# A nanobody against a helical site on a UBA domain-containing protein

A tyrosine flanked by two others, each about a helical turn away, was the landmark of this site. The target was a UBA domain-containing protein from Panicoideae grasses, possibly a single domain of it, and the binder was a 114-residue nanobody. All structures and binding effects described here came from prediction rather than measurement.

Target sequence: MVMYLRHPDAASKLLSSGFSLEDCTSRAQRLFKDDNHMLYSALTLLRQNIEIRQSFMTLEESYARGYIEYELKDSGML

Starting nanobody: QVQLVESGGGLVQAEGSLRLSCLVSGDISSSYMIGWYRQAPGKQREFVARIFSSGKIFYADSVRGRFTISKDNSKKTLYLQMGSLQPEDTAVYYCRLFSRGDYWGQGTQVTVSS

Predicted complex (target, then binder):
Amino acid sequence: MVMYLRHPDAASKLLSSGFSLEDCTSRAQRLFKDDNHMLYSALTLLRQNIEIRQSFMTLEESYARGYIEYELKDSGML
Amino acid sequence: QVQLVESGGGLVQAEGSLRLSCLVSGDISSSYMIGWYRQAPGKQREFVARIFSSGKIFYADSVRGRFTISKDNSKKTLYLQMGSLQPEDTAVYYCRLFSRGDYWGQGTQVTVSS
Repeated sequence: MVMYLRHPDAASKLLSSGFSLEDCTSRAQRLFKDDNHMLYSALTLLRQNIEIRQSFMTLEESYARGYIEYELKDSGML
Repeated sequence: QVQLVESGGGLVQAEGSLRLSCLVSGDISSSYMIGWYRQAPGKQREFVARIFSSGKIFYADSVRGRFTISKDNSKKTLYLQMGSLQPEDTAVYYCRLFSRGDYWGQGTQVTVSS
């Protein structure tokens, strides 16, 4: 699978503190820790789409997992 | 349950303006995010703009500075003010609300002629 961001190096380092890939990864690991296949798919989607990353990190945690599950189904990655 | 109805689309010349509306059957103030997406013929649906319940607003780079998203909770209505329209803005525009569920409207056609 080929993964990329609009600005992959800048996205990993220059994204603000609320939207860094490191923060997204930590939140995803916490939310999907019981489902490694879902976690991998979620991380792939988050690396590919800054808009989804913004939504994932802006939503309250109680809704963030469901949001990602919906986006994965809509994108065909589930 | 939630229903979303878009209106305000139409045919407009390049450099023109349109204002889209999305009427929400339900409490828009309890939504966790609400926004606009668009889909041009033969292309994937793409994000345009959204507002979170916190008041945070995000725009796609392609529309920043030209489009303005806003909402009026008392009217249960989301708006998209579109200015400096170009032919590449031609698409069906969809309202989306994500809360305890993920809801989409039927779409409204915007056509920008050169």

Numbering runs sequentially along each chain and follows no antibody scheme. Every replacement was made in the nanobody, and each variant was built on and compared with the running best, initially the starting design.

## CDR3 and the tyrosine helix

The combination of p.Phe98Ile and p.Arg100Ile scored far below the starting design. Nanobody Phe98 had rested against target Leu59 and Tyr67, while Arg100 had no steady partner. The variant could not be placed reliably. Isoleucine may have been a poor substitute for a broad ring, although neither replacement was tested alone.

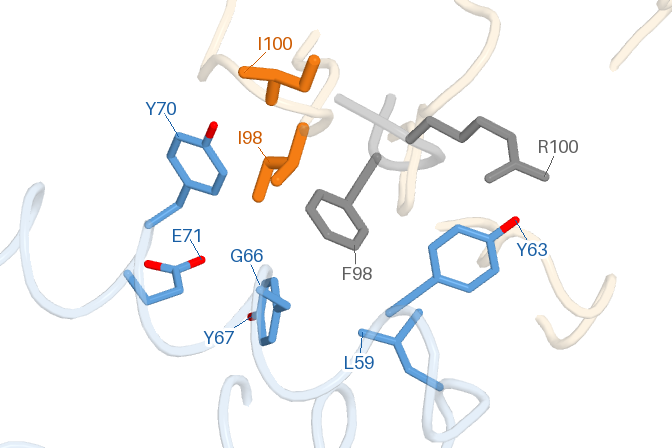
Replacements p.Phe98Ile and p.Arg100Ile near target Leu59, Tyr63, Tyr67 and Tyr70, with old side chains gray, new ones orange and target residues blue. In every panel, a dashed line is a polar contact in that particular model; some don't hold up in repeat predictions, and the text doesn't count them.

A variant carrying p.Tyr32Trp, p.Arg96Leu, p.Phe98Ile and p.Arg100Val also underperformed badly in silico, with no dependable binding geometry. Besides losing the Phe98 ring, it removed the charge that paired Arg96 with target Glu71 and altered Tyr32, which had packed against and hydrogen-bonded to target Tyr63. Any of these could have mattered.

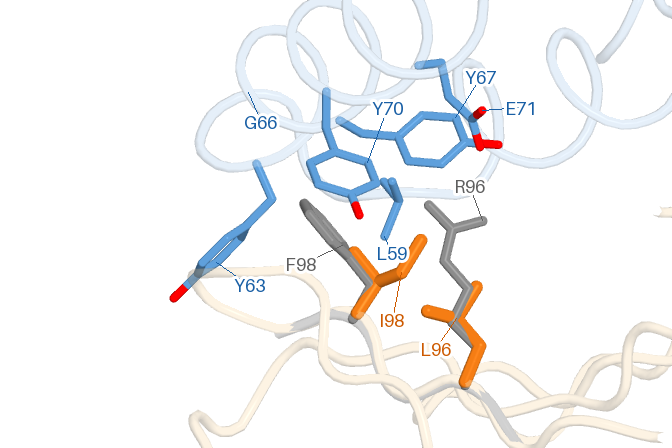
Replacements p.Phe98Ile and p.Arg96Leu, overlaid on the earlier pose near target Leu59, Tyr67 and Glu71.

## CDR2 and the helix bearing Glu51

On its own, p.Arg50Tyr was expected to hurt greatly. Arg50 had lain against target Glu51, forming a salt bridge with it and a hydrogen bond to target Ser55. With tyrosine, no trustworthy complex emerged, suggesting that a rigid, neutral ring could not stand in for a flexible cation.

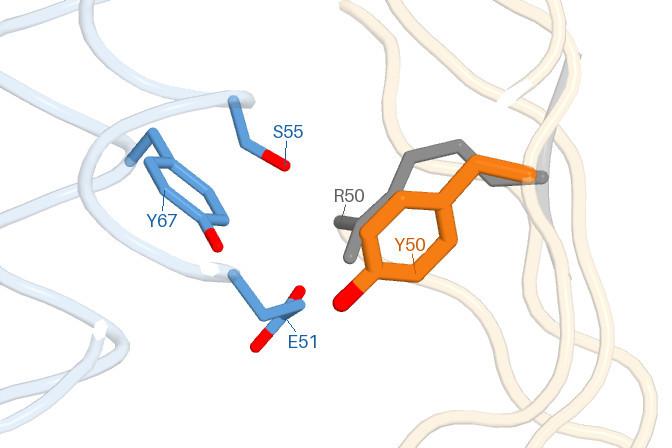
Replacement p.Arg50Tyr, overlaid on the earlier pose beside target Glu51, Ser55 and Tyr67.

Together, p.Phe52Ser and p.Ser99Tyr were expected to reduce affinity sharply. Nanobody Phe52 had covered target Ser55, Thr58 and Leu59, whereas Ser99 had made no consistent contact. The variant's placement was uncertain, plausibly because serine left that patch uncovered, though the added tyrosine may have contributed.

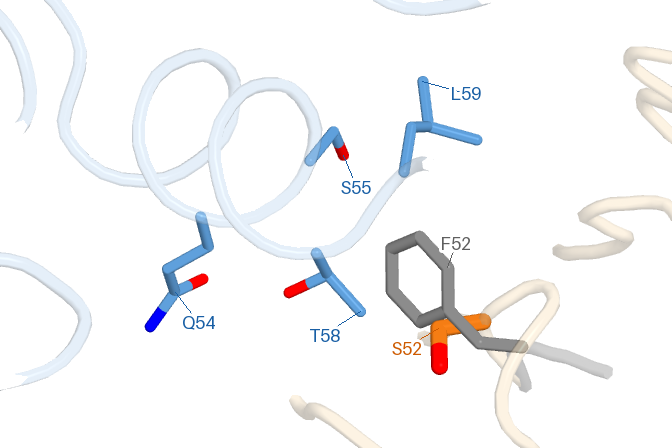
Replacement p.Phe52Ser, overlaid on the earlier pose near target Ser55, Thr58 and Leu59.

The single replacement p.Lys56Gly scored far below the running best and left the binding mode unresolved. Lys56 had only grazed target Thr58, so the contacts did not explain a loss this large. Glycine may have loosened CDR2.

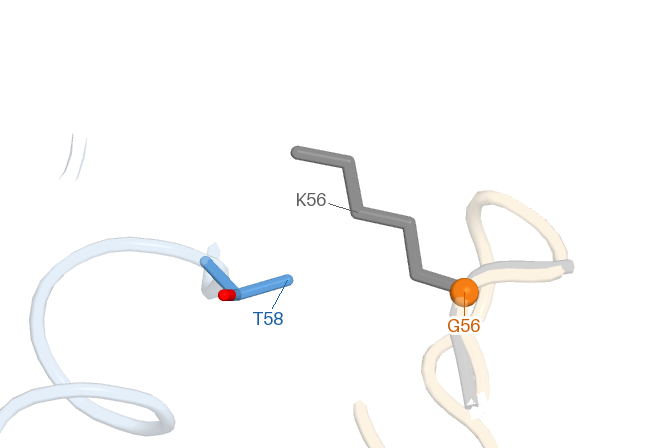
Replacement p.Lys56Gly, overlaid on the earlier pose next to target Thr58.

With p.Arg50Lys, the nanobody outperformed the starting design in silico and became the running best. Lysine kept the packing and salt bridge with target Glu51 and the hydrogen bond to Ser55, and added a hydrogen bond to the Glu51 backbone. Framework Tyr37 of the nanobody also came to rest against Glu51. The compact ammonium group apparently fitted this spot better than arginine's broad guanidinium.

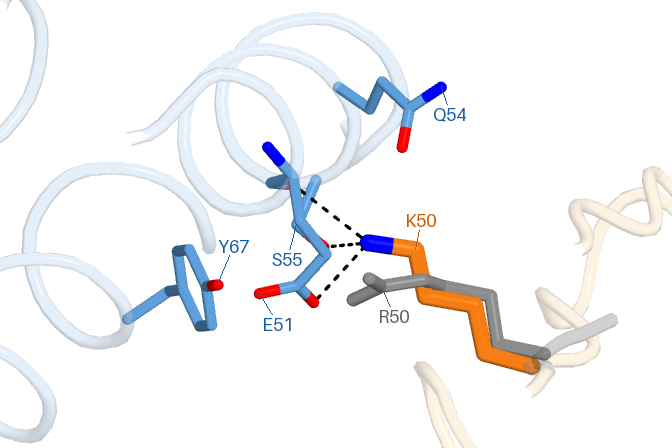
Replacement p.Arg50Lys among target Glu51, Gln54, Ser55 and Tyr67.

Introducing p.Phe52Pro was expected to hurt severely, and the model found no convincing arrangement of the two chains. Proline probably could not span target Ser55, Thr58 and Leu59 as the phenyl ring had, and it may also have distorted the CDR2 backbone.

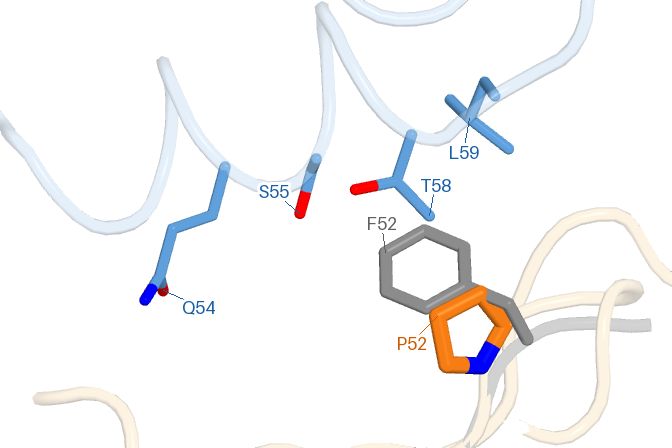
Replacement p.Phe52Pro, overlaid on the earlier pose near target Ser55, Thr58 and Leu59.

## CDR1 and the surface around Tyr63

The p.Tyr32Phe variant scored about level with the running best and was not adopted. By this stage, nanobody Tyr32 packed against target Tyr63 without its original hydrogen bond. Phenylalanine preserved that packing, so the hydroxyl appeared dispensable.

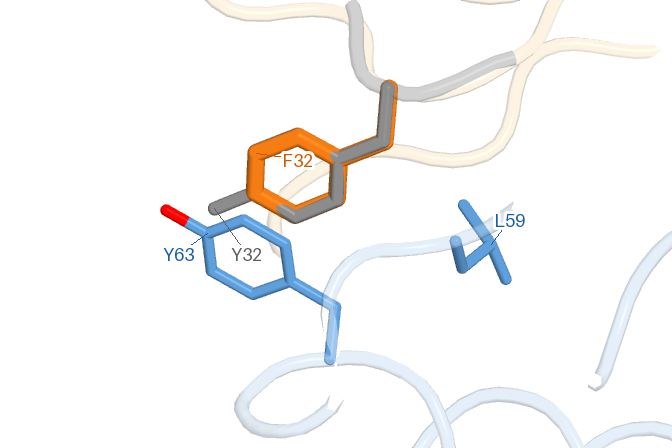
Replacement p.Tyr32Phe beside target Leu59 and Tyr63.

Shortening a CDR1 side chain through p.Ile28Val was expected to help, and it was carried forward. Neither isoleucine nor valine touched the target steadily, but their neighbors changed partners. Nanobody Ser29 gained a hydrogen bond to target Tyr63, and Ser31 took over packing against that ring from Tyr32. The benefit was probably indirect, arising from how the loop settled.

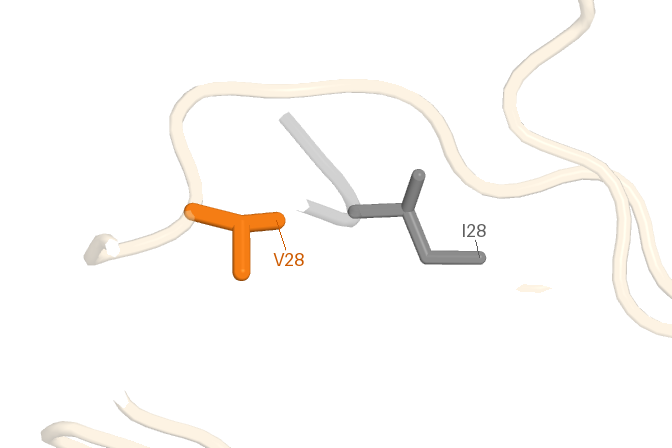
Replacement p.Ile28Val, with the old binder overlaid on the new pose and no target residue close enough to draw.

The set p.Ser29Arg, p.Ser31Lys, p.Phe58Pro and p.Arg100Gly scored far below the running best. Lys31 kept the packing against target Tyr63 and formed a salt bridge with Glu60, while nanobody Met33 gained contact with target Ser55 and Leu59. However, Arg29 lost the hydrogen bond to Tyr63, and Gly100, like the arginine before it, merely skimmed that ring. Pro58 only brushed target Gln54, where phenylalanine had covered Phe19, Gln54 and Thr58. Nanobody Lys50 also lost its bond to the Glu51 backbone, and Lys56 its packing against Thr58. These losses apparently outweighed the new charge pair.

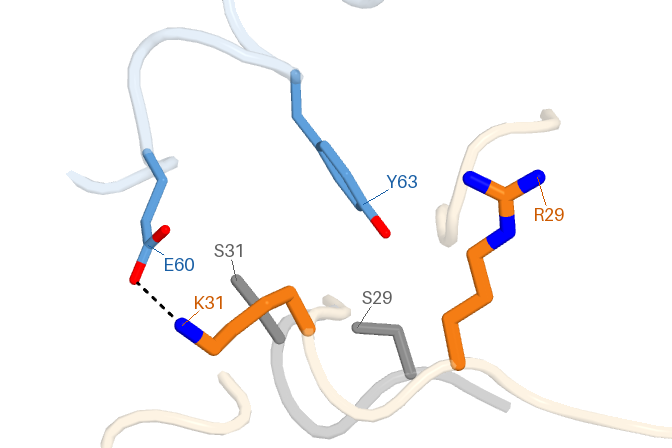
Replacements p.Ser31Lys and p.Ser29Arg near target Glu60 and Tyr63.

## Contacts across the three loops

Pairing p.Ser31Thr with p.Lys50His was expected to reduce affinity greatly. The nanobody adopted a different pose, in which Thr31 had lost serine's contact with target Tyr63 and His50 bonded to target His37 instead of Glu51 and Ser55. Shorter and mostly neutral, histidine probably could not maintain lysine's network, although its effect was not isolated.

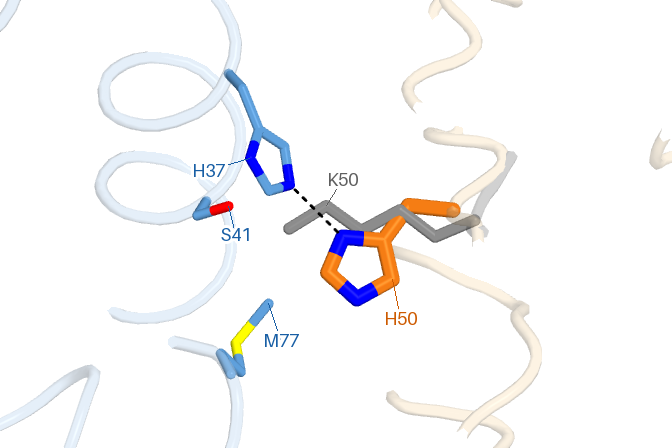
Replacement p.Lys50His near target His37, Ser41 and Met77, with the old binder overlaid on the new pose.

The variant with p.Phe98Pro and p.Asp102Asn underperformed heavily in silico and had no credible docking position. Nanobody Phe98 had been nestled among target Leu59, Tyr63, Gly66 and Tyr67, and Asp102 had leaned on Tyr70. Because asparagine roughly preserves aspartate's shape, exchanging the aromatic ring for proline seemed the likelier cause.

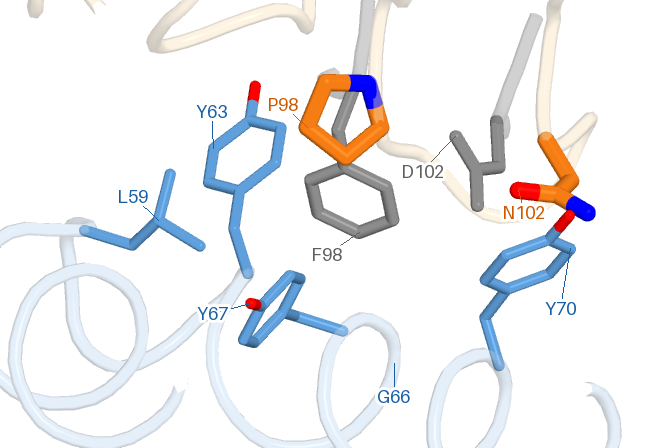
Replacements p.Phe98Pro and p.Asp102Asn, overlaid on the earlier pose near target Leu59, Tyr63, Tyr67 and Tyr70.

Combining p.Ser31Ile, p.Met33Leu, p.Lys50Arg and p.Asp102Val was expected to hurt substantially. The pose shifted. Leu33 packed against target Leu59 and Tyr67, which methionine had only grazed, and Val102 stayed on Tyr70. Nanobody Arg96 gained a salt bridge to target Asp74, and Tyr32 returned to Tyr63 as Ser29 and Ile31 disengaged. Arg50 retained only the hydrogen bond to target Ser55, and nanobody Tyr37 also left Glu51. Losing the hold on that glutamate was a plausible cause, though not a proven one.

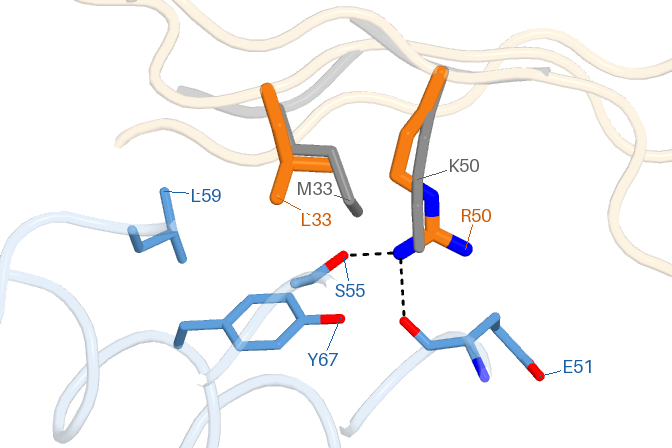
Replacements p.Lys50Arg and p.Met33Leu near target Glu51, Ser55, Leu59 and Tyr67, with the old binder overlaid on the new pose.

Alone, p.Phe58Thr scored far below the running best, leaving the nanobody's position in doubt. The phenyl ring had lain across target Phe19, Gln54 and Thr58. A short, polar, beta-branched side chain probably offered too little nonpolar surface at this edge of the site.

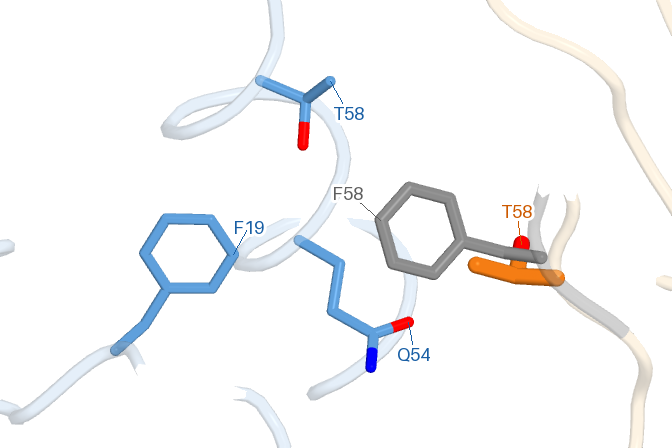
Replacement p.Phe58Thr beside target Phe19, Gln54 and Thr58.

The pair p.Tyr32Pro and p.Asp102Met was expected to enhance affinity, and it gave the new running best. In a shifted pose, Pro32 packed against target Leu59 and Tyr63, where tyrosine had been only brushing Leu59. Met102 reached target Tyr67 and Glu71 as well as Tyr70. Methionine plausibly suited those rings and removed a negative charge near an acidic surface, but the credit belonged to the pair.

Elsewhere, nanobody Arg96 gained a salt bridge to target Asp74, the Arg100 backbone bonded to Tyr70, and Met33 met Ser55. Nanobody Ser29 and Ser31 released target Tyr63, and Lys50 lost its bond to the Glu51 backbone.

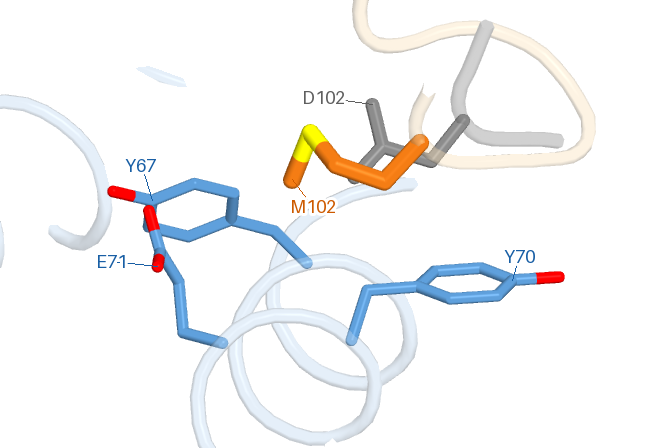
Replacement p.Asp102Met against target Tyr67, Tyr70 and Glu71.

## The surface around Ser55 and Leu59

Adding a hydroxyl through p.Phe52Tyr was expected to hurt. Tyrosine kept the packing against target Ser55, Thr58 and Leu59 and gained a hydrogen bond to Ser55, but nanobody Lys56 lost its packing against Thr58. The new bond may not have repaid the cost of accommodating a polar group there.

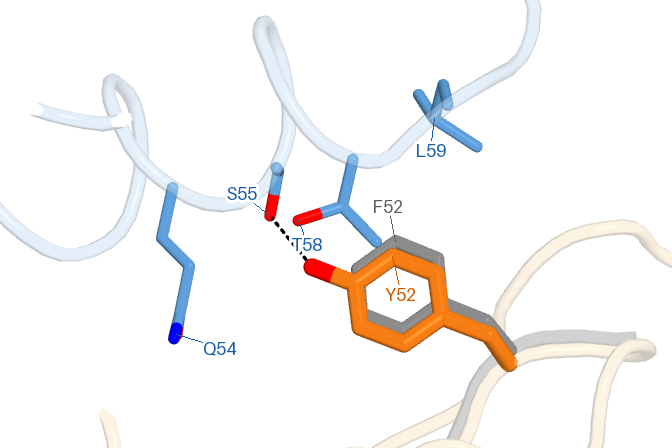
Replacement p.Phe52Tyr beside target Gln54, Ser55, Thr58 and Leu59.

With p.Met33Asp and p.Phe98Arg, the design scored far below the running best, and no reliable complex was modelled. Nanobody Met33 had touched target Ser55 and Tyr67, while Phe98 had sat among Leu59, Tyr63, Gly66, Tyr67 and Tyr70. Both replacements put charges into a largely nonpolar center, where shedding water would probably have been costly.

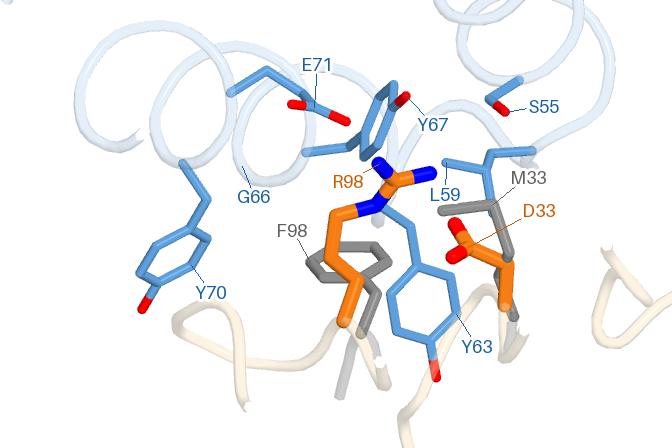
Replacements p.Phe98Arg and p.Met33Asp, overlaid on the earlier pose near target Ser55, Leu59, Tyr63, Tyr67 and Tyr70.

A variant bearing p.Ser29Gly, p.Ser31Ile, p.Met33Leu and p.Phe58Leu outperformed the running best in silico and took its place. Positions 29 and 31 had no steady target contact before or after. Leu33 kept target Tyr67 but lost Ser55, and Leu58 kept Gln54 but lost Thr58. Nanobody Pro32 and Tyr37 also gave up packing against target Leu59 and Glu51, respectively. The contacts therefore did not explain the gain. Still, leucine was evidently acceptable at position 58, and p.Ser31Ile and p.Met33Leu, earlier part of a poor combination, were tolerated in this setting.

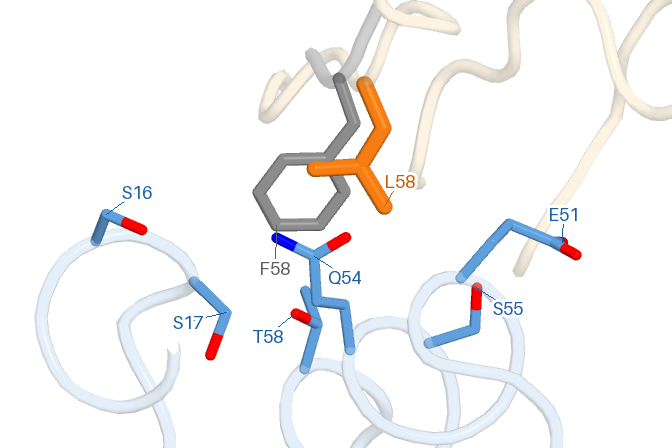
Replacement p.Phe58Leu near target Glu51, Gln54, Ser55 and Thr58.

The replacement p.Lys50Thr was expected to reduce affinity. Lysine had formed a salt bridge with target Glu51 and hydrogen bonds to Ser55 and Tyr67, whereas threonine hardly reached Glu51. Nanobody Leu33 also took over contact with target Leu59 from Phe98. The result again suggested that position 50 needed both reach and positive charge.

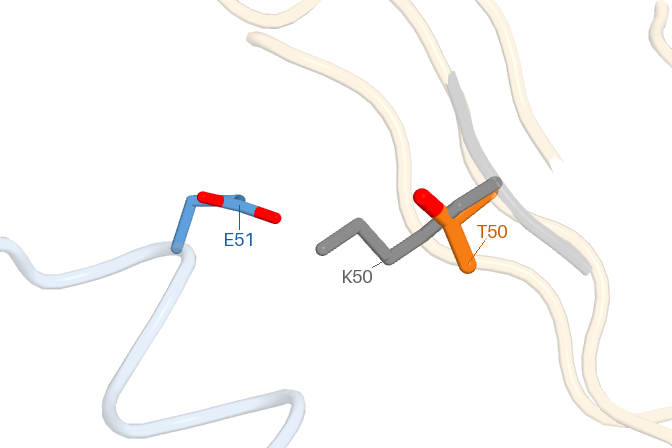
Replacement p.Lys50Thr beside target Glu51, with the old binder overlaid on the new pose.

## The interface as a whole

The overall best design carried p.Ile28Val, p.Ser29Gly, p.Ser31Ile, p.Tyr32Pro, p.Met33Leu, p.Arg50Lys, p.Phe58Leu and p.Asp102Met. It scored far above the starting nanobody, and its interface was predicted with confidence.

Final nanobody: QVQLVESGGGLVQAEGSLRLSCLVSGDVGSIPLIGWYRQAPGKQREFVAKIFSSGKILYADSVRGRFTISKDNSKKTLYLQMGSLQPEDTAVYYCRLFSRGMYWGQGTQVTVSS

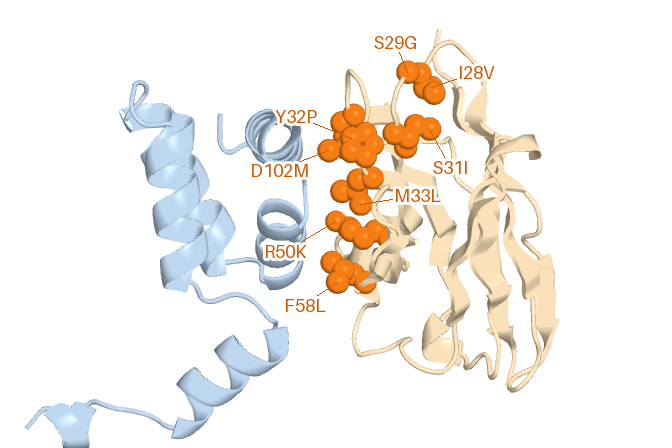
The final complex, with the target pale blue, the binder pale orange and side chains that differ from the start as orange spheres.

The predictions favored a nonpolar center with a positive charge at either end. At one end, nanobody Lys50 engaged target Glu51, Ser55 and Tyr67, while framework Tyr37 and Phe47 also met Glu51. Lysine did better there than arginine, tyrosine or threonine. At the other end, nanobody Arg96 paired with target Glu71 and Asp74, and framework Trp104 bonded to Asp74, although neither was tested alone.

In the center, the models favored nanobody Phe52 over target Ser55, Thr58 and Leu59, and Phe98 among Leu59 and the tyrosines. Every variant that replaced either ring fared worse, though position 98 was only changed alongside others. Around them, the preferred designs placed nonpolar Pro32, Leu33 and Met102 against the target's tyrosines, kept Lys56 beside target Thr58, and had leucine or phenylalanine at position 58. The smaller valine was favored at position 28, away from the contact surface.

The predictions argued against small or more polar substitutes for the central rings, charges in the nonpolar center, glycine at position 56 and threonine at position 58. They also gave no reason to pursue a new hydrogen bond or salt bridge at the expense of existing packing.